Designing a minibinder for 6-carboxy-5,6,7,8-tetrahydropterin synthase

The target, 6-carboxy-5,6,7,8-tetrahydropterin synthase from Planctomycetota (possibly one domain of it): MGMTIMRRVKFNAGHRLFRHEGKCQFFHGHNYVADFYVTGPETDAVGRIIDFAQLKALLKGWIDENWDHGFLLNVEDENGLNAIRMVEPTKYFVLPYNPTAENMARYLLDEVCPSVLNELGVQAVKVVIWETEESCAEATIDQDEKREHSLFDAFQTDSFPTGLNW

The starting binder, 63 residues long: MTKAEEIEIIIKILEEAYKKVSPNNRITVKAKIPGIGSFAFSLKSFLYVATVLSKHELRRLRQ

Backbone model:
Amino acid sequence: MGMTIMRRVKFNAGHRLFRHEGKCQFFHGHNYVADFYVTGPETDAVGRIIDFAQLKALLKGWIDENWDHGFLLNVEDENGLNAIRMVEPTKYFVLPYNPTAENMARYLLDEVCPSVLNELGVQAVKVVIWETEESCAEATIDQDEKREHSLFDAFQTDSFPTGLNW
Amino acid sequence: MTKAEEIEIIIKILEEAYKKVSPNNRITVKAKIPGIGSFAFSLKSFLYVATVLSKHELRRLRQ
């Protein structure tokens, strides 16, 4: 019924912006903070939308596995990807666009949270990414946006390869 | 058929699929790919990323 909670996840990541003319064209890093705002229609048996430990495990777990201590790179940035991949061991994550704070917040909200939280009957409604104490970017859901429950009808996904080898 | 020719076919398939998926499509593709990591993408973002990575490999094979 419109109850909203917030979970904060801290992580360290490097990045650069592809085809950027400012300082962000160089590899650099931030001590990032991600604030996830989650809402649901009902509370659990103890009066909470979701157990805080469970929410932490899902959101922090995803970030720890995929982003933390790694490099975020635009998939179009072939030279950046080649450079990071020359180091062994290495950790990086490709995004379909430049890894700006704005795009990172949008990616978490639109791509990650639905996948991670979908089966729990809760919804992320806002993500805030902080690059410094004074600088953040915020993504929120569009109120007019409809949710579709279309289950795997595009491309007959049962025949889709589970991955491409690199 | 060479490896490069096989990848060219895959790219064409991925590009055709990408063109057919609406930007408003909400289907999420989950995958764990060795060397790339875990993915939780919209179908459109997944196809875009897969296409671009495949083009990188094609370019490498033709050097």

The site combines a nonpolar patch (target Val75, Val94 and Pro96) with Tyr92, Tyr107 and several glutamates. The binder meets it mainly through two strands and its second helix. All structures and binding effects here are model predictions, and experiments might show otherwise. Each trial alters the template, meaning the best design so far.

1. Q: Binder Ser38, in the second strand, hydrogen-bonds to target Glu65 and Asn66. Which way does predicted binding move with Ser38Ala?
A: It stays about flat, and the template stands. The binder shifts, Ala38 only grazes those residues, and its Thr51 meets target Phe160. The serine's bonds seem dispensable.

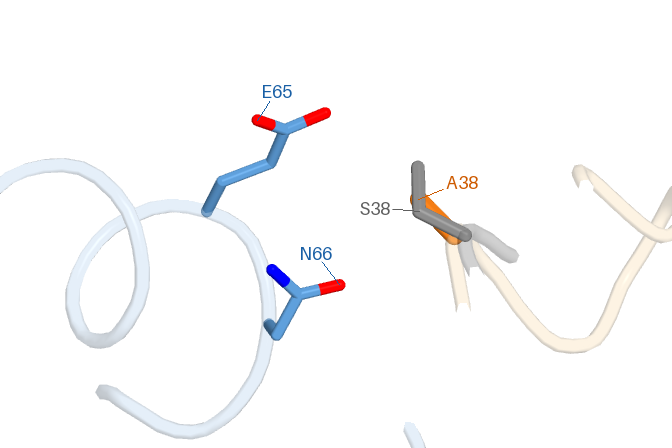
Ser38Ala near target Glu65 and Asn66, with the old side chain in gray overlaid on the new pose, the new one orange and the target blue. The close-ups each come from a single predicted structure, whose polar contacts are dashed; the text counts only contacts that most of the models share.

2. Q: Binder Ser45, in the second helix, hydrogen-bonds to target Glu111. Is Ser45Gln an improvement or a regression?
A: Neither; predicted binding is on par, so serine stays. In a shifted pose, glutamine rests against target Pro96 and Glu111, perhaps offsetting the lost bond.

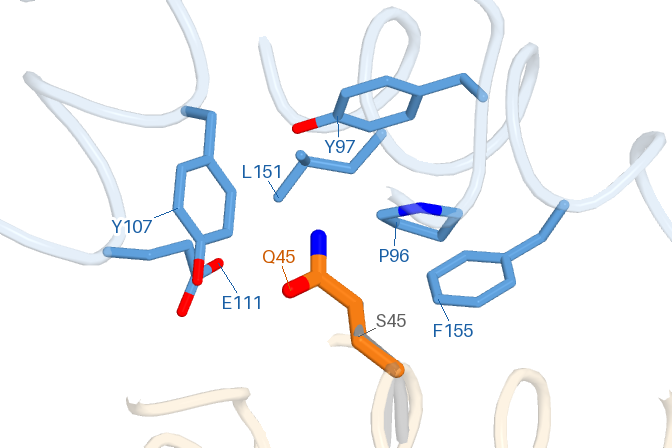
Ser45Gln among target Pro96, Tyr107 and Glu111.

3. Q: Binder Lys19 has no lasting contact, Phe41 lies against target Tyr107, and Ser45 bonds to Glu111. Can Lys19Arg + Phe41Gly + Ser45Val out-bind the template?
A: Yes, by a large predicted margin, and it becomes the template. Arg19 stays free, Gly41 skims the surface, and Val45 meets target Pro96 and Glu111. The binder shifts, bringing its Ala40 onto target Trp62 and its Thr51 onto Phe160. Removing the ring may let the strand settle while valine suits the nonpolar proline, but no swap earns individual credit.

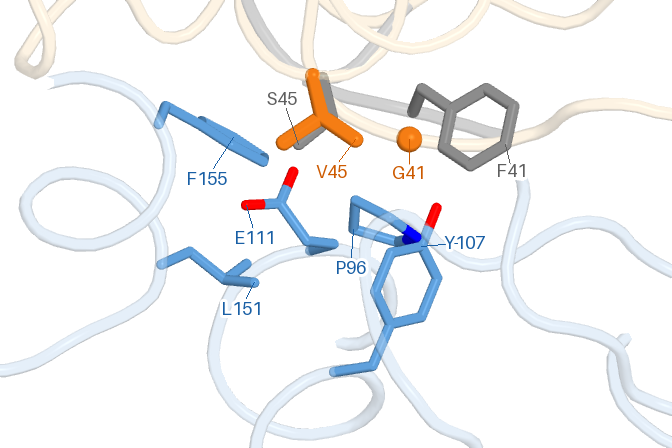
Ser45Val and Phe41Gly beside target Pro96, Tyr107 and Glu111.

4. Q: Binder Thr51 touches target Phe160, while Pro34 and Arg60 lack steady partners. How does Pro34Glu + Thr51Ile + Arg60Lys alter the interaction?
A: The modelled interaction is diminished. The pose shifts, neither Glu34 nor Ile51 holds a contact, and Lys60 nears target Arg85. Lost packing on target Phe160 and Pro96 may explain the decline.

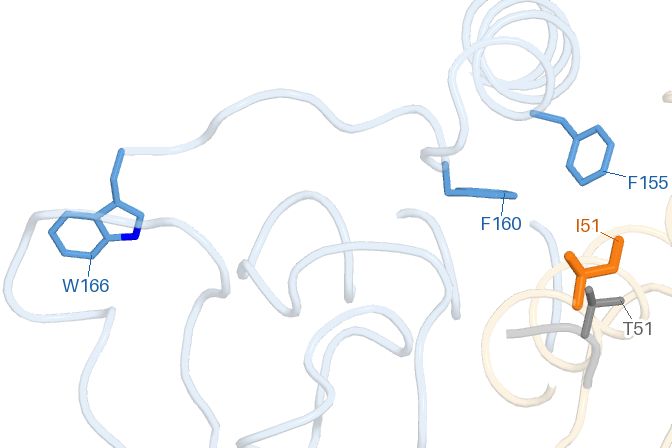
Thr51Ile with target Phe155, Phe160 and Trp166.

5. Q: Binder Pro23 and Ile36 only brush the target, whereas Tyr48 contacts target Val75, Pro96 and Phe155 and hydrogen-bonds to Glu76. Does binding get worse or better with Pro23Glu + Ile36Tyr + Tyr48Trp?
A: Worse, the model predicts. Glu23 reaches target Leu151, and Tyr36 bonds to Arg85 and Tyr92. In the shifted pose, Trp48 keeps target Pro96 but trades its other partners for residues 158 to 160, possibly a poor exchange.

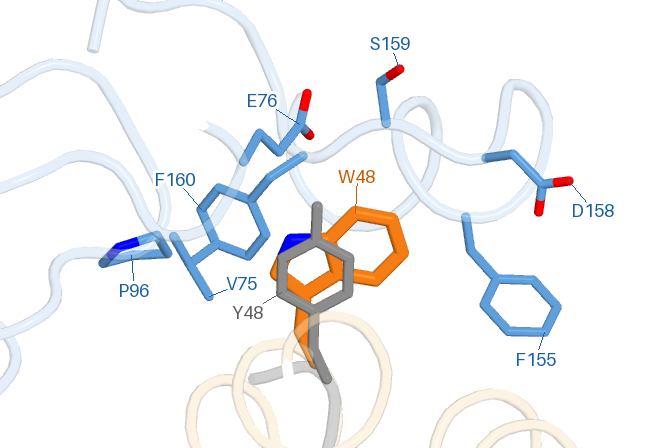
Tyr48Trp among target Val75, Glu76, Pro96 and Phe160.

6. Q: Binder Gly41 grazes target Tyr107 and Glu111, Val45 meets Pro96 and Glu111, and His56 leans on Glu76 and Glu78. Where does Gly41Trp + Val45Ser + His56Gln take predicted binding?
A: Sharply downward. The new residues hydrogen-bond to target Tyr107, Glu111 and the Val75 backbone, respectively, but binder Ala40 leaves target Trp62. Added bonds apparently cannot replace the lost nonpolar packing.

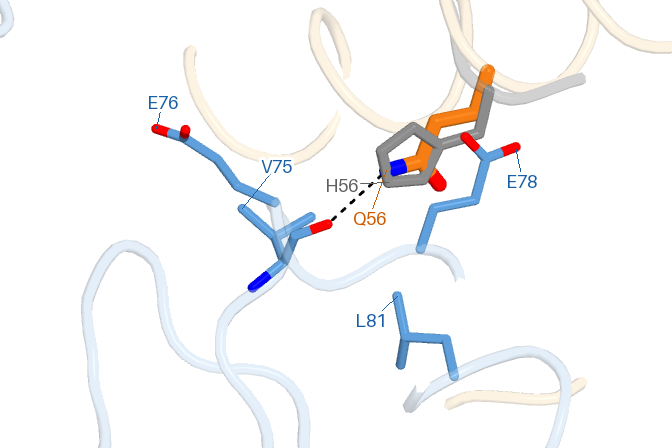
His56Gln near target Val75, Glu76 and Glu78.

7. Q: Binder Arg26 lightly touches target Pro114, while Ile36 and Gly37 skim Tyr92. Is Arg26Trp + Ile36Tyr + Gly37Tyr an improvement or a regression?
A: A predicted regression. Trp26 lies against target Glu111 and Pro114, Tyr36 bonds through its backbone to Tyr92, and Tyr37 covers Tyr92 and Val94. Binder Gly35 loses its bond to target Arg85, but the contacts offer no clear explanation.

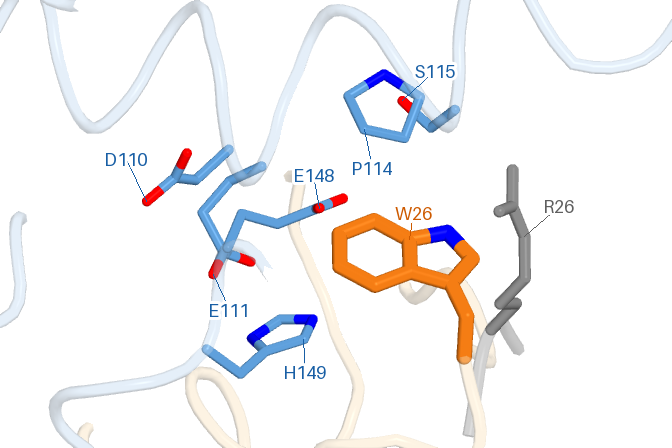
Arg26Trp beside target Glu111 and Pro114.

8. Q: Binder Val45 sits on target Pro96 and Glu111, Thr51 on Phe160, and His56 on Glu76 and Glu78. Can Val45His + Thr51Ile + His56Gln out-bind the template?
A: No, it is predicted to fall far short. Ile51 keeps target Phe160, Gln56 bonds to the Val75 backbone, and His45 adds Leu151 and a bond to Glu111. Histidine may be too large or polar here, though its effect is not isolated.

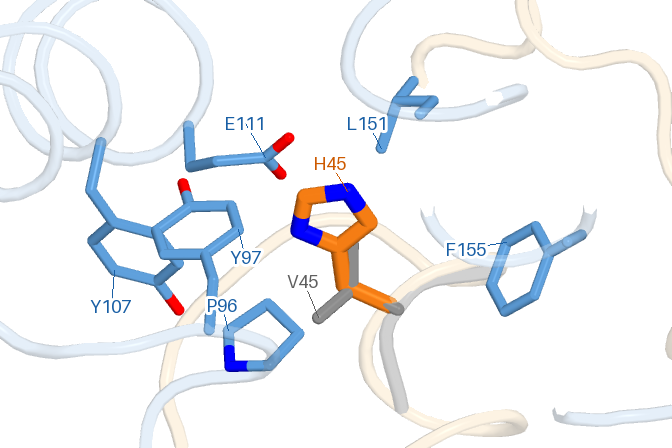
Val45His among target Pro96, Glu111 and Leu151.

9. Q: Binder Lys30 grazes target Glu65, Val45 and Tyr48 share Pro96, and Tyr48 also reaches Val75, Glu76 and Phe155. What does Lys30Ser + Val45Asn + Tyr48Lys do to the interaction?
A: It greatly weakens the computed interaction. Ser30 has no partner, Asn45 touches target Pro96 and bonds to Glu111, and Lys48 retains only Pro96. Polar replacements probably cover this nonpolar patch poorly.

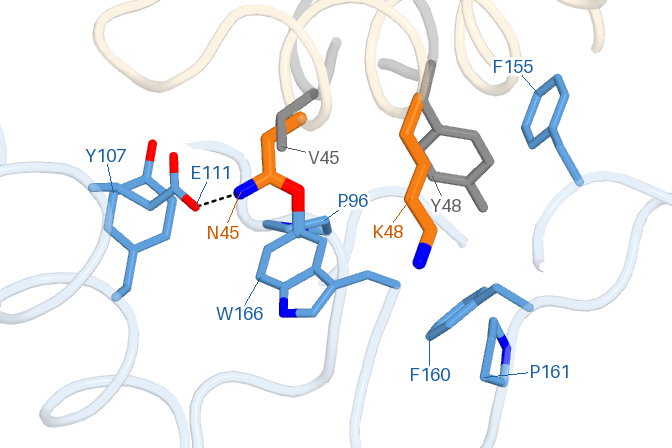
Tyr48Lys and Val45Asn near target Pro96, Glu111 and Phe155.

10. Q: Binder Arg60, late in the second helix, has no stable contact. Is binding worse or better with Arg60Lys alone?
A: Most likely neither, by prediction, so arginine stays. Lysine hydrogen-bonds to target Asn82 but approaches the positive Arg85, and these effects may cancel.

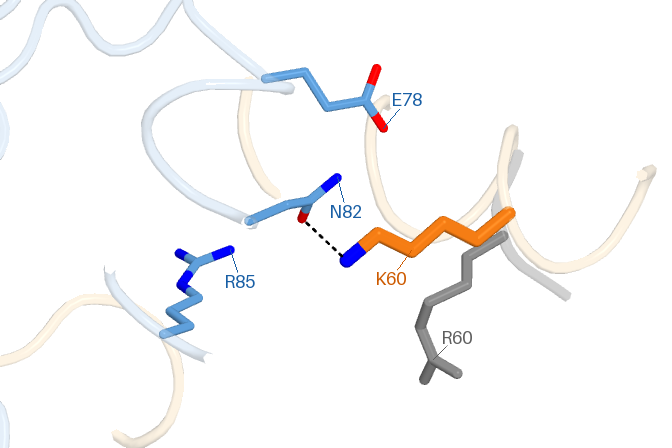
Arg60Lys with target Glu78, Asn82 and Arg85.

11. Q: Binder loop residue Ile36 brushes target Arg85, Tyr92 and Val94. Which way does predicted binding move with Ile36Gly?
A: Sharply upward, making this the template. Binder Gly36 and Ser38 form backbone-to-backbone hydrogen bonds with target Tyr92, Pro34 also bonds to it, and Ile33 meets target Val94. Glycine's small size and flexibility probably let the loop pair with the target strand.

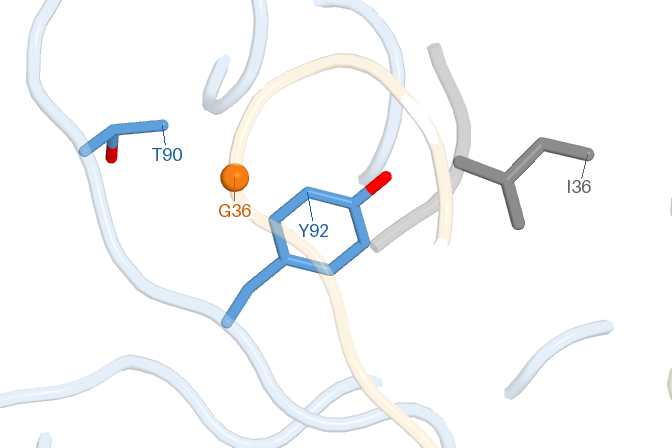
Ile36Gly beside target Thr90 and Tyr92.

12. Q: Binder His56 now bonds to the target's Val75 backbone and touches Glu76 and Glu78. Is His56Gln an improvement or a regression?
A: Neither in the model, and histidine stays. Glutamine preserves the bond and the Glu78 contact, which seems sufficient.

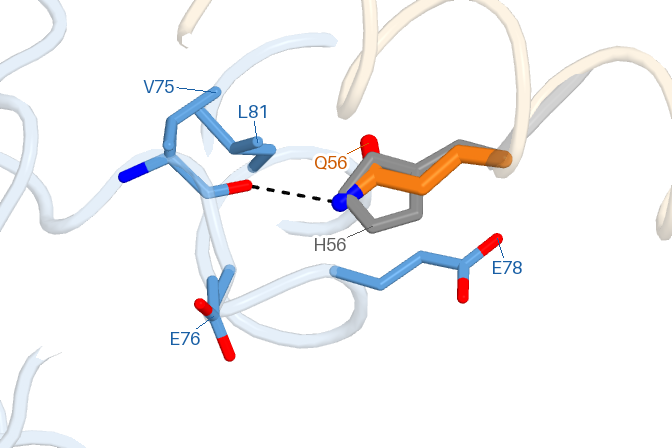
His56Gln alongside target Val75, Glu76 and Glu78.

13. Q: Binder Gly41 skims target Tyr107 and Glu111, Val45 contacts Pro96, Glu111 and Phe155, and His56 bonds to Val75. Can Gly41Glu + Val45Ser + His56Gln out-bind the template?
A: No, predicted binding is far weaker. The pose shifts, Glu41 bonds to target Trp62, Tyr107 and Ser115, and Ser45 trades packing for a bond to Glu111. Since His56Gln alone is neutral, the likely causes are valine's loss, added bulk and negative charge beside target Glu111, or both.

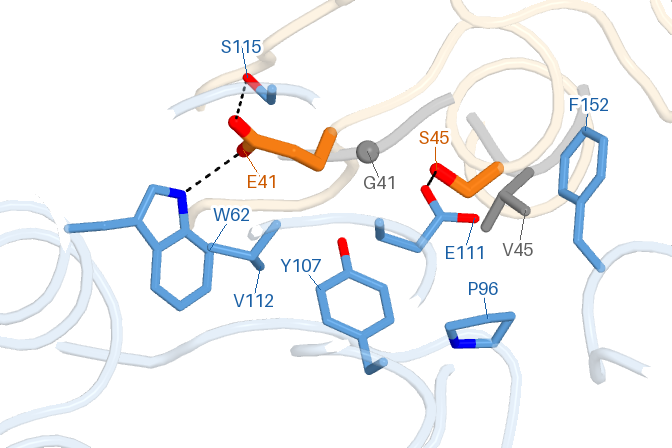
Gly41Glu and Val45Ser among target Trp62, Pro96, Glu111 and Ser115.

14. Q: Binder Gly36 pairs with target Tyr92, Ala40 rests on Trp62 and Phe93, and Val45 on Pro96, Glu111 and Phe155. How does Gly36Ser + Ala40Ser + Val45Ala alter the interaction?
A: The predicted interaction is diminished. Ser40 adds a bond to target Trp62, but Ser36 exchanges its pairing for contact with Thr90, and Ala45 scarcely reaches Glu111. Either loss could be responsible.

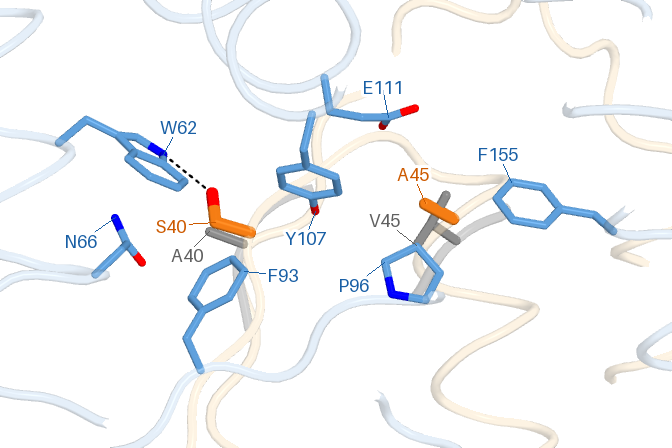
Ala40Ser and Val45Ala near target Trp62, Phe93, Pro96 and Glu111.

15. Q: Binder Pro34 bonds through its backbone to target Tyr92. Does binding get worse or better with Pro34Glu?
A: Neither is expected, so proline stays. Glutamate keeps the bond, suggesting that the side chain matters little.

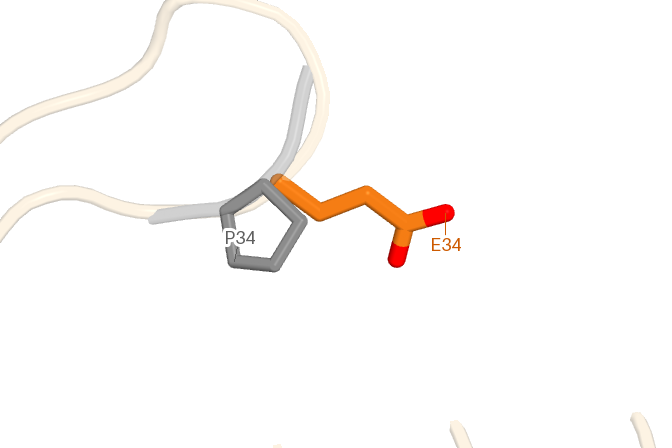
Pro34Glu, with no target residue close enough to draw.

16. Q: Binder Pro23 touches target Phe155 and Gln156, Ala40 meets Trp62 and Phe93, and Lys44 lies on Phe155. Where does predicted binding go with Pro23Ser + Ala40Ile + Lys44Arg?
A: Downward. Ile40 keeps alanine's partners, but Ser23 only grazes the target and Arg44 moves to target Trp166. Reduced packing on target Phe155 and Pro161 is a plausible cause.

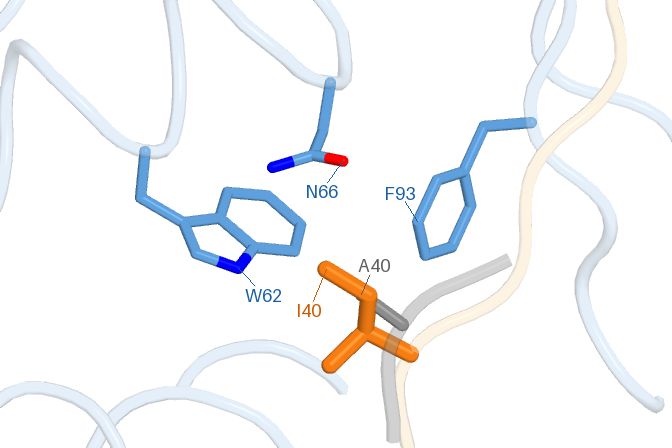
Ala40Ile beside target Trp62, Asn66 and Phe93.

17. Q: Binder Ala40 contacts target Trp62 and Phe93, and its backbone bonds to Tyr107. Is Ala40Gly an improvement or a regression?
A: Neither; computed binding is on par, and alanine stays. Glycine keeps only the bond, but new contacts, such as binder Lys30 with target Asn66, may compensate.

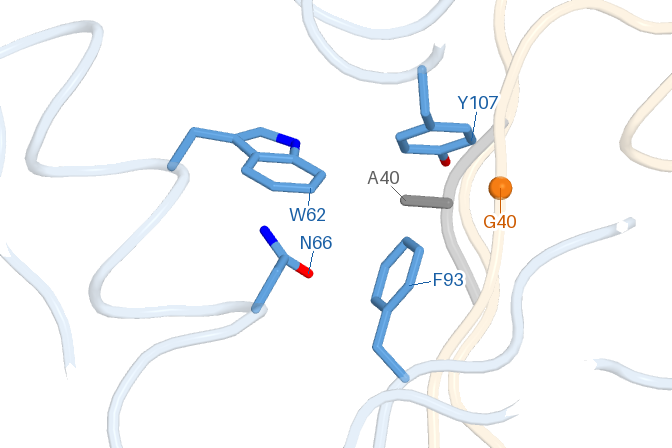
Ala40Gly with target Trp62, Phe93 and Tyr107.

The best design comes from trial 11, carries Lys19Arg + Ile36Gly + Phe41Gly + Ser45Val, and is predicted to bind far better than the start: MTKAEEIEIIIKILEEAYRKVSPNNRITVKAKIPGGGSFAGSLKVFLYVATVLSKHELRRLRQ

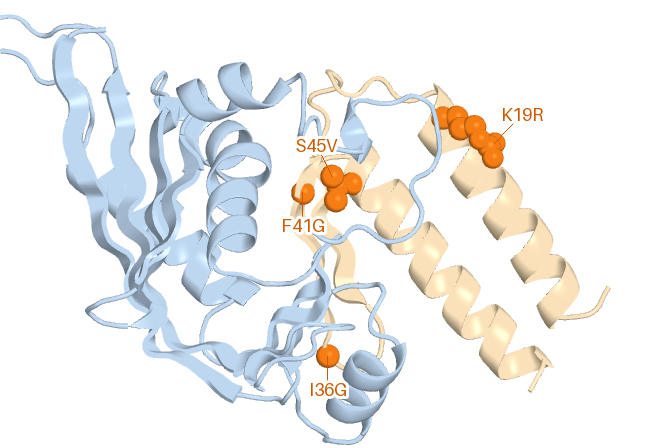
The final complex, with the target pale blue, the binder pale orange and side chains that differ from the start as orange spheres.

The predictions favor a binder whose backbone pairs with the target strand at Tyr92 and Val94, through binder positions 36 and 38. Glycine at 36 has the clearest support, since it helps by itself. Nearby, binder Ala40 covers target Trp62 and Phe93, though glycine is tolerated, and binder Ser42 bonds to target Glu111.

They also favor glycine at binder position 41 and a compact, nonpolar valine at 45, although that evidence comes from combined swaps. Binder Tyr48, Val49, Val52 and Leu53 cover the patch around target Val75 and Pro96, while binder Tyr18 and Tyr48 hold target Phe155, Phe160 and Pro161. Binder positions 34, 56 and 60 each tolerate the single swap tried.

The combinations to avoid, by these predictions, put bulk at 36 or 41 or replace Val45 or Tyr48. Extra side-chain hydrogen bonds do not appear to repay lost backbone pairing or nonpolar packing.